# Tuning an antibody against an AlpA family regulator

The target is an AlpA family phage regulatory protein from Burkholderiaceae: MLNAKKLGLEVFLRESQLLGERFVPFTKATLWRKVRDKSFPQPVKLSAGVTAWKLSDVQEWQRAQLAAAGAQ

The starting binder is an antibody Fv: VH: EVQLLESGGGLVQPGGSLRLSCAASGFTSRYSLMSWVRQAPGKGLEWVSAILIIGDRTYYADSVKGRFTISRDNSKNTLYLQMNSLRDEDTAVYYCAKYYLLIPLGDPIDWGQGTLVTVSS VL: DIQMTQSPSSLSASVGDRVTITCQASQDIETELNWYQQRPGKAPKLLIFEASIRATGVPSRFSGSGSGTDFTFTISSLQPEDIATYYCQQIDDPPWTFGQGTKLEIK

Folding the sequences together gives this model.
């Protein structure tokens, strides 16, 4: 997969994009539980009422999941 | 599931122009880069050009820079390669490929089937 | 630009043999390397990404390893349907260059 950091990409994803485009296999409840227990990247507040995740953080999480699955 | 279909190949004289298209069907993610990769007869794969779907950023191999222009039309889900000042060495099968920044489920790359460009006097 | 040196350029082996193909990058590309299979007259097919992760539906006889500059692709027991040309590609930094390919033949 392409490396967003090396491309200098400053892109953010909203919750609806993460769940709706299936970048994570989570329900909304599961997503926020994993944020609380730090097993998923922390979001940032872009403005009042706007919470989002850095694309590079989500990509790093996906890479780790794929590497763990491939290790066996 | 994404399917990529190239078209617009054909026979053209040196110095001529040709426009290739790559139509994407199925659900496609914008967290991706669309690329052209070519293969001259009996030769290996050569990366040609790419466009990052988010942010308008384009990339070109030195061998085509200044002669080829990559673009896309979001409303038609279509990638283009405008090829000008064509040379004999541009003769190849041209593939489009979609490289993912985020994987929605499946593999990080989808390939088209190719379209042949022949540059001959 | 990152050069990818692939070895060997051609290879002949028997069914059941272990086959090894290598790629060397001219600079550190971490694990940003893909391996492709291309059958005659067909589009390339992704086999391995991130140097070592098998793509969907790829048989377990195919594997990849390495990081940094030296990468290895292995077929543990060659099958007749594995006749193809194999390519590596670095995806670390543009231009995203390919190795020159390895043509694999049976016997």
């Amino acid at each position: 997969m392409l490396n967003a950091k090396k491309l200098g990409l400053e892109v953010f994803l909203r919750e609806s994009q993460l769940l709706g485009e299936r970048f994570v296999p989570f329900t909304k409840a599961t997503l926020w539980r994993k944020v609380r227990d730090k097993s998923f990247p922390q979001p940032v507040k872009l403005s009042a009422g706007v919470t989002a995740w850095k694309l590079s953080d989500v990509q790093e999480w996906q890479r780790a999941q794929l590497a763990a699955a491939g290790a066996q | 599931e994404v399917q990529l279909l190239e078209s617009g190949g054909g026979l053209v004289q040196p110095g001529g122009s040709l426009r290739l298209s790559c139509a994407a069907s199925g659900f496609t993610s914008r967290y991706s880069l669309m690329s052209w990769v070519r293969q001259a007869p009996g030769k290996g794969l050569e990366w040609v050009s790419a466009i990052l779907i988010i942010g308008d950023r384009t990339y070109y191999a030195d061998s085509v820079k200044g002669r080829f222009t990559i673009s896309r039309d979001n409303s038609k889900n279509t990638l283009y390669l405008q090829m000008n000042s064509l040379r004999d060495e541009d003769t190849a099968v041209y593939y489009c490929a979609k490289y993912y920044l985020l994987i929605p489920l499946g593999d990080p790359i989808d390939w088209g089937q190719g379209t042949l460009v022949t540059v001959s006097s | 630009d990152i050069q990818m040196t692939q070895s060997p350029s051609s290879l002949s082996a028997s069914v059941g043999d272990r086959v090894t193909i290598t790629c060397q990058a001219s600079q550190d590309i971490e694990t940003e390397l893909n391996w492709y299979q291309q059958r005659p007259g067909k589009a390339p097919k992704l086999l391995i990404f991130e140097a070592s992760i098998r793509a969907t539906g790829v048989p377990s006889r195919f594997s990849g390893s390495g990081s940094g500059t030296d990468f290895t692709f292995t077929i543990s027991s060659l099958q007749p349907e594995d006749i193809a040309t194999y390519y590596c590609q670095q995806i670390d930094d543009p231009p995203w260059t390919f190795g020159q390919g390895t043509k694999l033949e049976i016997k």

Numbering runs sequentially along each chain. Antibody residues are labelled heavy or light, and unlabelled residues belong to the target.

The site combines the target's N-terminus (M1 to L9), a hydrophobic patch (V11, L13, F23, L55, V58) and a helical stretch from Q59 to A67. K6, R22 and R63 supply positive charge. All structures and binding effects here are computed and would need confirming by experiment. Each mutant is built on, and compared with, the best design so far, called the parent sequence.

## 1. Heavy L105R, light T31Y

Heavy L105, in CDR-H3, rests against R22, while light T31 has no stable contact.

Predicted binding is improved, and both mutations enter the parent sequence. The contacts do not explain the gain: heavy R105 puts a positive charge beside R22, and light Y31 makes no lasting contact. Elsewhere, heavy Y31 trades L55 for E21.

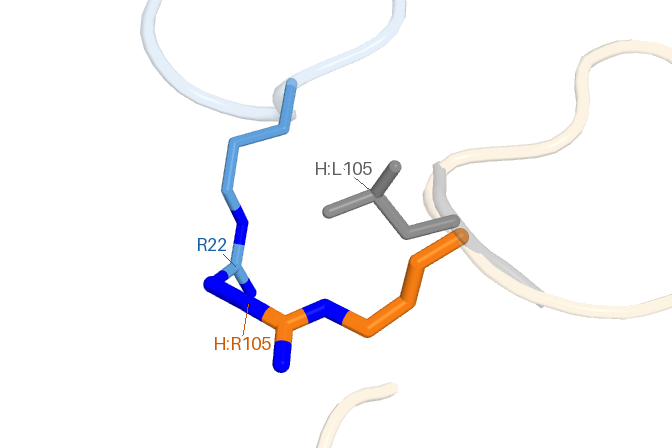
Heavy L105R beside R22, with the old side chain gray, the new one orange and the target blue. These views use one predicted model apiece and draw its polar contacts as dashes; only those that persist from model to model count as bonds in the text.

## 2. Heavy Y31L/P104I, light E32D/W96F

Heavy Y31 touches V11, L13, E21 and F23 and hydrogen-bonds to Q17. Heavy P104 meets F23, light E32 grazes M1, N3 and R63, and light W96 covers L2 and L7.

Computed binding goes up, so all four are kept. Heavy L31 retains L13 and F23, and heavy I104 stays on F23. Light F96 holds L2, while light P94 picks up L7. The shorter light D32 hydrogen-bonds to N3, a possible source of the gain, though no mutation is tested alone.

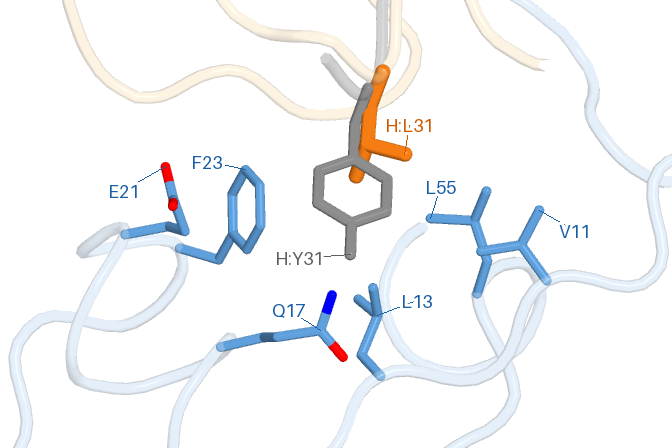
Heavy Y31L with V11, L13, Q17, E21, F23 and L55.

## 3. Heavy L31Y/T58I/I104P, light I53Y

Two mutations restore starting residues where heavy L31 and heavy I104 flank F23. Heavy T58 has no regular partner, and light I53 lies against L66 and A67.

This mutant is predicted to bind worse. Heavy Y31 regains V11 and Q17, light Y53 adds a hydrogen bond to the A67 backbone, and heavy I58 stays uninvolved. The extra contacts bring no net benefit, perhaps because the aliphatic pair suits the F23 patch better.

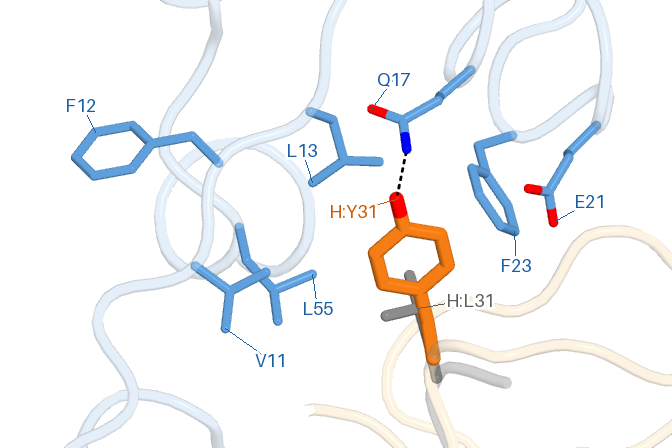
Heavy L31Y near V11, L13, Q17 and F23.

## 4. Heavy Y59W/I103Y

Heavy Y59 only brushes L7. Heavy I103 touches M1, and its backbone hydrogen-bonds to Q62.

Predicted binding is reduced. Heavy W59 settles against L7 and heavy Y103 keeps both interactions, but heavy P108 loses M1. The larger ring may disturb the fit around the target's first residue.

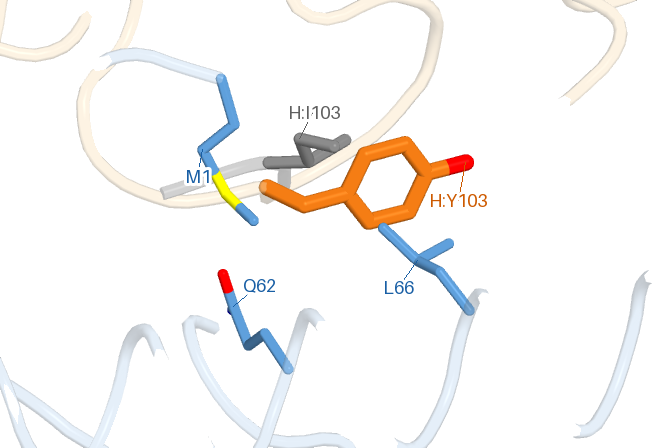
Heavy I103Y with M1, Q62 and L66.

## 5. Heavy L102R/P108F

Heavy L102 nestles among F23, L55, V58 and Q59, and heavy P108 sits against M1.

Computed binding goes down sharply. Heavy F108 still reaches M1. Heavy R102 hydrogen-bonds to the E21 backbone and keeps F23, but leaves the other three partners. Giving up that largely hydrophobic pocket is the likely cost.

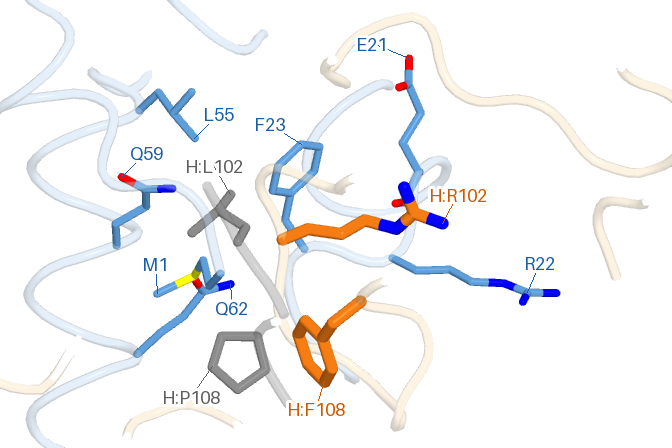
Heavy L102R/P108F with M1, E21, F23, L55 and Q59.

## 6. Heavy L33H/L102F

Heavy L33 has only a glancing contact with L2, while heavy L102 occupies the pocket between F23 and L55.

The pair is expected to reduce affinity greatly. Heavy H33 engages L2, but heavy F102 touches only F23 and Q62. Hydrophobicity alone seems insufficient here, as the flat ring does not reach the places leucine does.

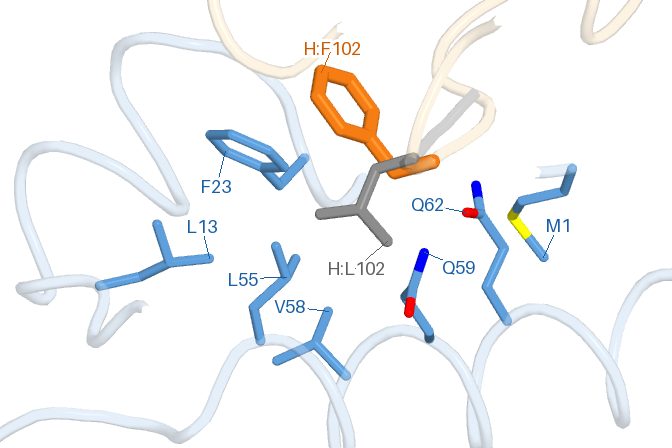
Heavy L102F among F23, L55, V58, Q59 and Q62.

## 7. Heavy L31V/Y59D/P108R, light F96M

Heavy L31 contacts L13 and F23, heavy Y59 skims L7, heavy P108 meets M1, and light F96 meets L2.

The mutant is far inferior by the score, and the model cannot place it reliably on the target. Two new charges beside hydrophobic target residues could be responsible, but there are no trustworthy contacts to check.

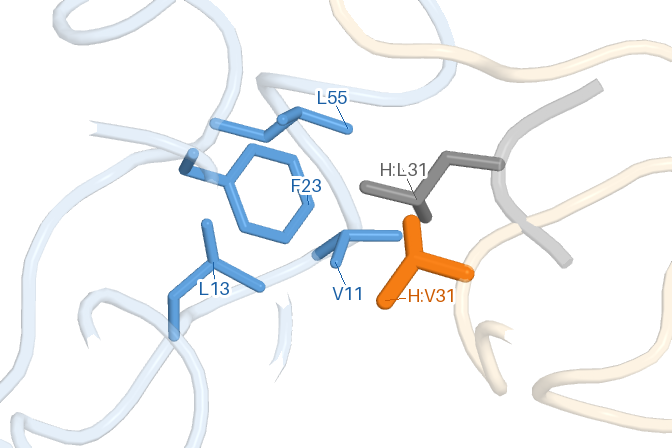
Heavy L31V with V11, L13, F23 and L55.

## 8. Heavy F27L/L31F/L33F/R57S

Heavy F27 has no stable contact, heavy L31 leans on L13 and F23, and heavy L33 grazes L2. Heavy R57 hydrogen-bonds to the L7 backbone.

Computed binding goes down. Heavy F31 adds V11 and L55 and heavy F33 spans L2 and L7, but heavy S57 loses its hold on the target. The missing hydrogen bond may outweigh the added packing, or the rings may fit poorly.

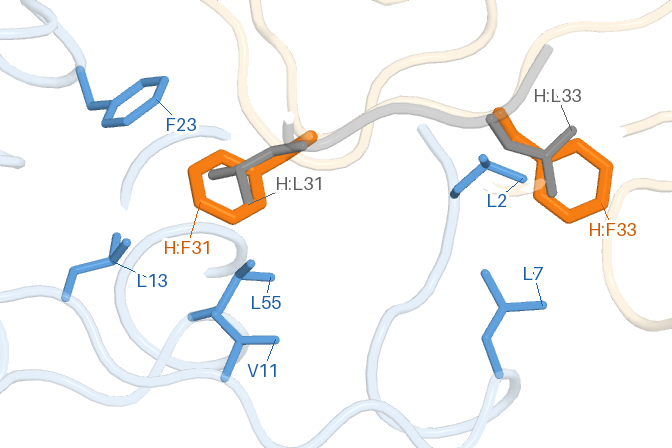
Heavy L31F/L33F with L2, L7, V11, L13, F23 and L55.

## 9. Heavy Y99N, light F96R

Both original aromatic residues press against L2.

The design is predicted to bind worse. Heavy N99 still touches L2, but light R96 only skims L2 and L7, and light P94 loses L7. Polar and charged groups probably make a poor enclosure for these leucines.

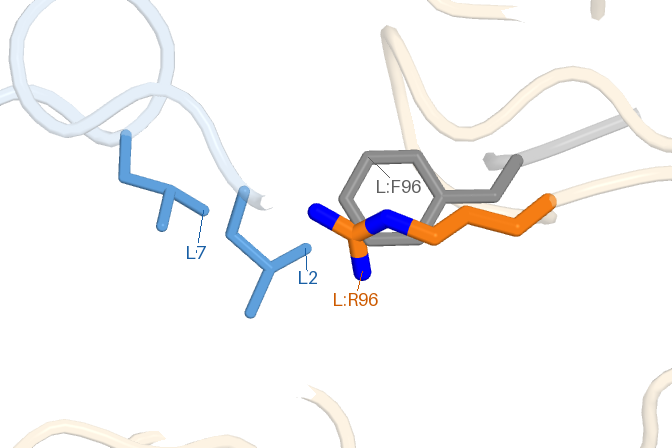
Light F96R beside L2 and L7.

## 10. Heavy Y100R, light E30R

Heavy Y100 shares a backbone-to-backbone hydrogen bond with L2, and light E30 forms a salt bridge with K6.

Predicted binding is reduced. The backbone bond survives, but light R30 loses the salt bridge and just grazes N3. Reversing a charge next to a target lysine is a plausible cause.

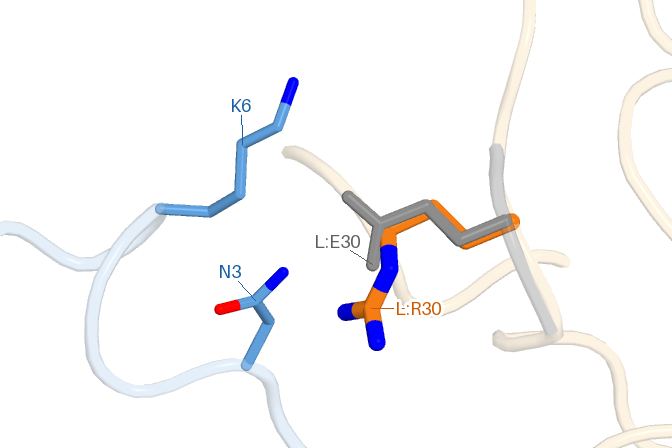
Light E30R near N3 and K6.

## 11. Heavy Y100F/L101N

Beside the heavy Y100 backbone bond to L2, heavy L101 contacts L2, A4, L9 and L55, and its backbone hydrogen-bonds to Q59.

Computed binding falls steeply, and no dependable complex emerges. Heavy Y100F removes only a hydroxyl, so suspicion falls on the asparagine, which replaces a leucine in hydrophobic surroundings.

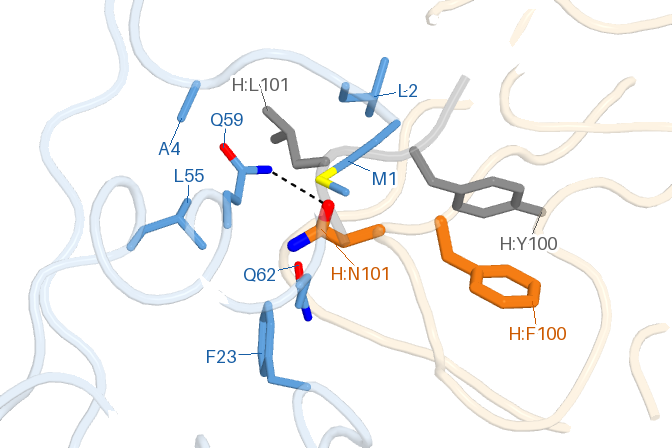
Heavy Y100F/L101N with L2, A4, L55 and Q59.

## 12. Heavy L102A/I104N/P108F, light I53L

Heavy L102 and heavy I104 share F23, heavy P108 touches M1, and light I53 covers L66 and A67.

This combination is predicted to bind much worse. Heavy A102 keeps only F23, and heavy N104 leaves it for faint contacts with E21 and R22. Heavy F108 retains M1, while light L53 drops A67. Alanine is probably too small to fill the pocket.

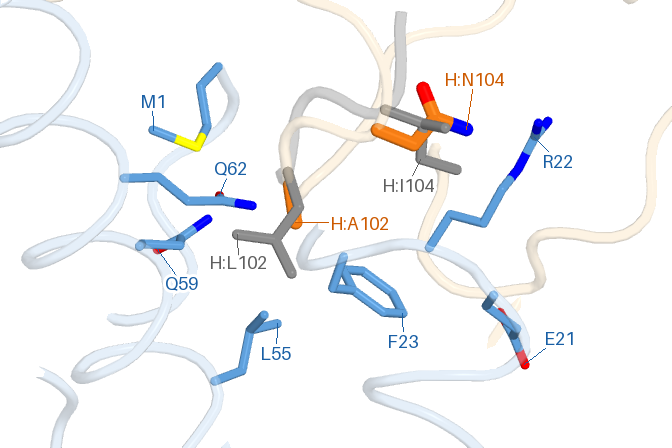
Heavy L102A/I104N with E21, R22, F23 and L55.

## 13. Heavy L102N, light D32N/E50D/D93Y

Heavy L102 sits in its pocket, light D32 hydrogen-bonds to N3, and light D93 brushes K6. Light E50 bonds to the M1 backbone and pairs with R63.

Predicted binding is greatly reduced. Light D50 preserves its interactions and light Y93 reaches K6 and L7, but light N32 loses the N3 bond. Heavy N102 abandons L55, V58 and Q59, hydrogen-bonding instead to Q62 and the backbones of E21 and R22. These polar bonds apparently cannot replace leucine's packing.

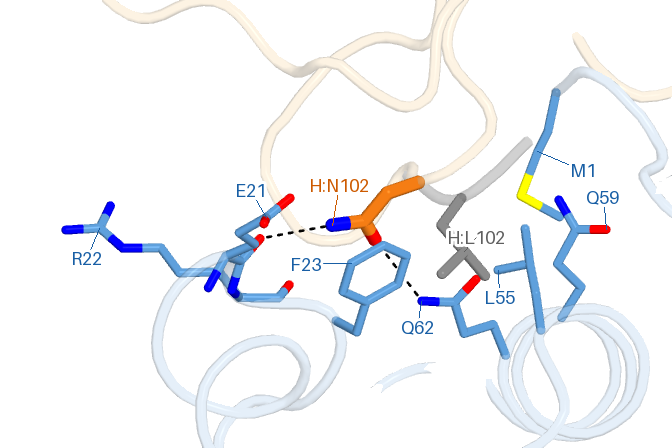
Heavy L102N with E21, R22, F23, L55 and Q62.

## 14. Heavy F27D/I104Y/P108L, light D92E

Heavy F27 has no lasting contact, heavy I104 meets F23, heavy P108 meets M1, and light D92 forms a salt bridge with K6.

The mutant is inferior by the score. The mutated positions keep their partners, but heavy Y100 loses its backbone bond to L2 and heavy L101 loses A4. This suggests an unfavorable shift of CDR-H3.

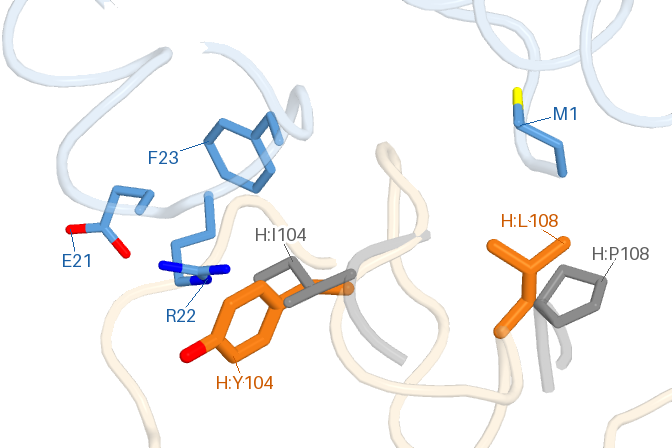
Heavy I104Y/P108L with M1, E21, R22 and F23.

## 15. Heavy L102W, light I91M

Heavy L102 lies between F23, L55, V58 and Q59, and light I91 rests on M1.

Computed binding goes down by a wide margin. Heavy W102 adds W61, Q62 and a hydrogen bond to the F23 backbone, yet both it and heavy L101 lose L55. Light M91 leaves M1. Tryptophan may be too bulky to let the loop seat properly.

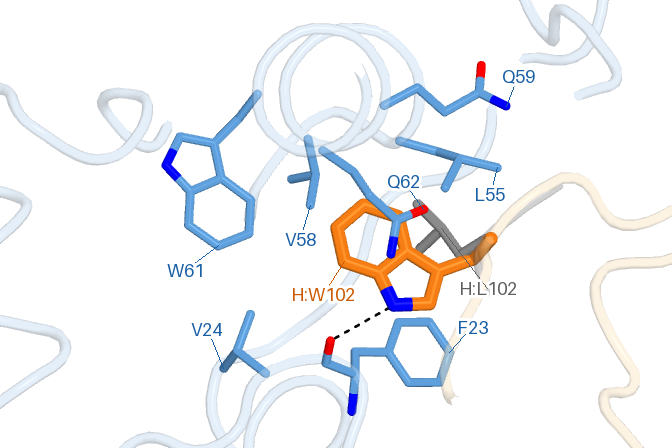
Heavy L102W among F23, L55, V58, Q59, W61 and Q62.

## 16. Light E50V/D92S

Light E50 bonds to the M1 backbone and forms a salt bridge with R63. Light D92 forms another with K6.

Predicted binding is essentially unchanged, and the parent sequence stays. Light V50 keeps only packing against R63, and light S92 hydrogen-bonds to K6. Light D32 now pairs with K6, which may help offset the two lost salt bridges.

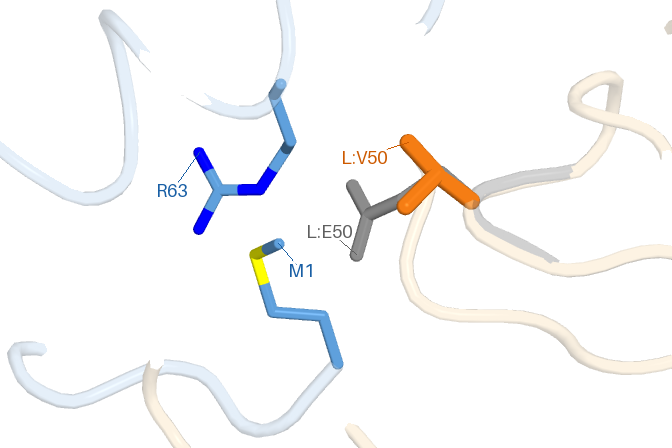
Light E50V beside M1 and R63.

## 17. Heavy S29F/Y100L/L102Y/I103V

Heavy S29 grazes F23, and heavy L102 fills the neighboring pocket. Heavy Y100 and heavy I103 make backbone bonds to L2 and Q62, respectively.

The set is expected to reduce affinity severely, and the model finds no convincing binding arrangement. That fits the results for other rings at heavy 102, though any of the four mutations could contribute.

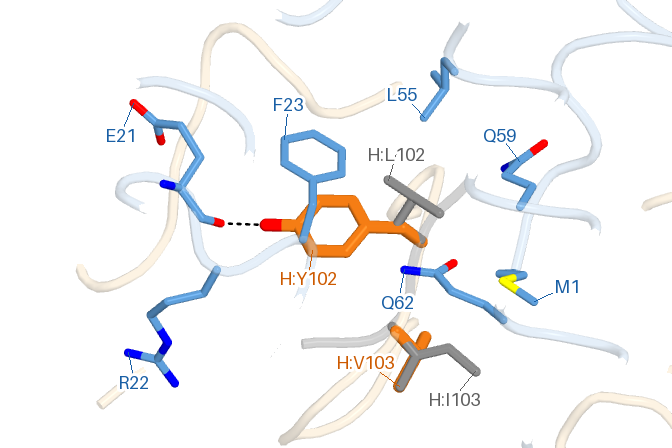
Heavy L102Y/I103V with M1, F23, L55 and Q62.

## 18. Heavy L31I/L102I, light E50F/R54I

Heavy L31 and heavy L102 both touch F23, light E50 engages M1 and R63, and light R54 skims G70.

The mutant is predicted to bind worse, though less drastically than the others altered at heavy 102. Isoleucine there keeps all four pocket contacts, which may limit the loss. Heavy I31 trades L13 for L55. Light F50 gives up its polar bonds and spreads onto L66 and A67, possibly displacing light F49 and light I53, which each lose a contact.

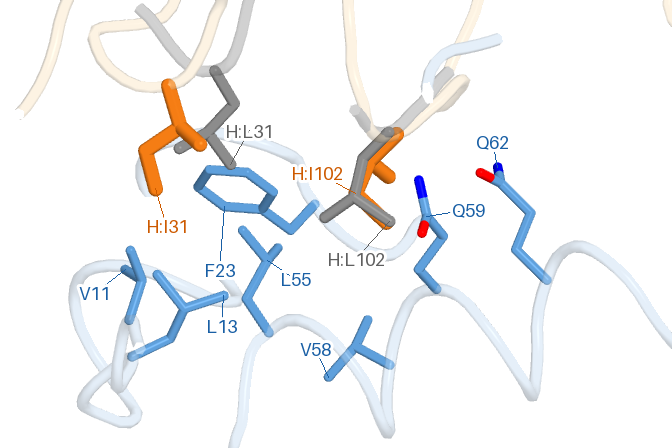
Heavy L31I/L102I with L13, F23, L55, V58 and Q59.

## What this target wants

The best design is mutant 2, carrying heavy Y31L/P104I/L105R and light T31Y/E32D/W96F: VH: EVQLLESGGGLVQPGGSLRLSCAASGFTSRLSLMSWVRQAPGKGLEWVSAILIIGDRTYYADSVKGRFTISRDNSKNTLYLQMNSLRDEDTAVYYCAKYYLLIIRGDPIDWGQGTLVTVSS VL: DIQMTQSPSSLSASVGDRVTITCQASQDIEYDLNWYQQRPGKAPKLLIFEASIRATGVPSRFSGSGSGTDFTFTISSLQPEDIATYYCQQIDDPPFTFGQGTKLEIK

It is predicted to bind better than the starting antibody, with moderate confidence in the modelled interface.

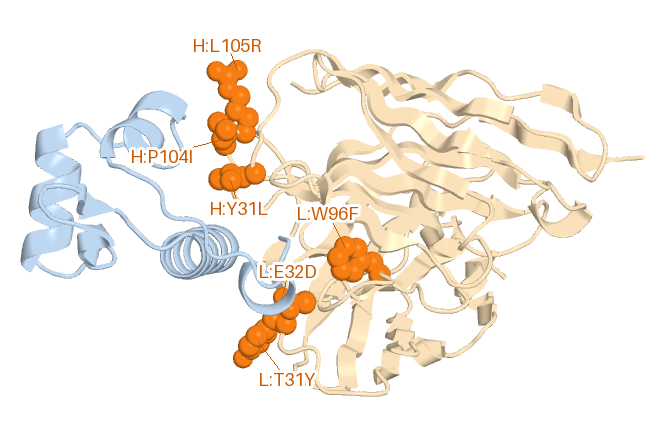
The final complex, with the target pale blue, the binder pale orange and the changed side chains as orange spheres.

Because mutations always come in groups, the lessons for single positions are inferences. The predictions most clearly favor leucine at heavy 102, seated against F23, L55, V58 and Q59. Every mutant with an aromatic, polar, charged or tiny residue there fares much worse. They also favor leucine at heavy 101 and aliphatic side chains at heavy 31 and 104, around F23.

At the target's N-terminus, they favor aromatic cover for L2 from heavy Y99 and light F96, and hydrophobic packing against M1 from heavy I103, heavy P108 and light I91. The hydrogen bonds from heavy Y100 to L2, heavy R57 to L7 and light D32 to N3 look worth preserving. Some acidic character near K6 seems useful, although light E50 and light D92 can be replaced together at little predicted cost.

The changes to avoid are polar groups in the hydrophobic core, extra bulk in CDR-H3 and positive charge beside K6. On this target, the predictions favor a close fit over a longer list of contacts.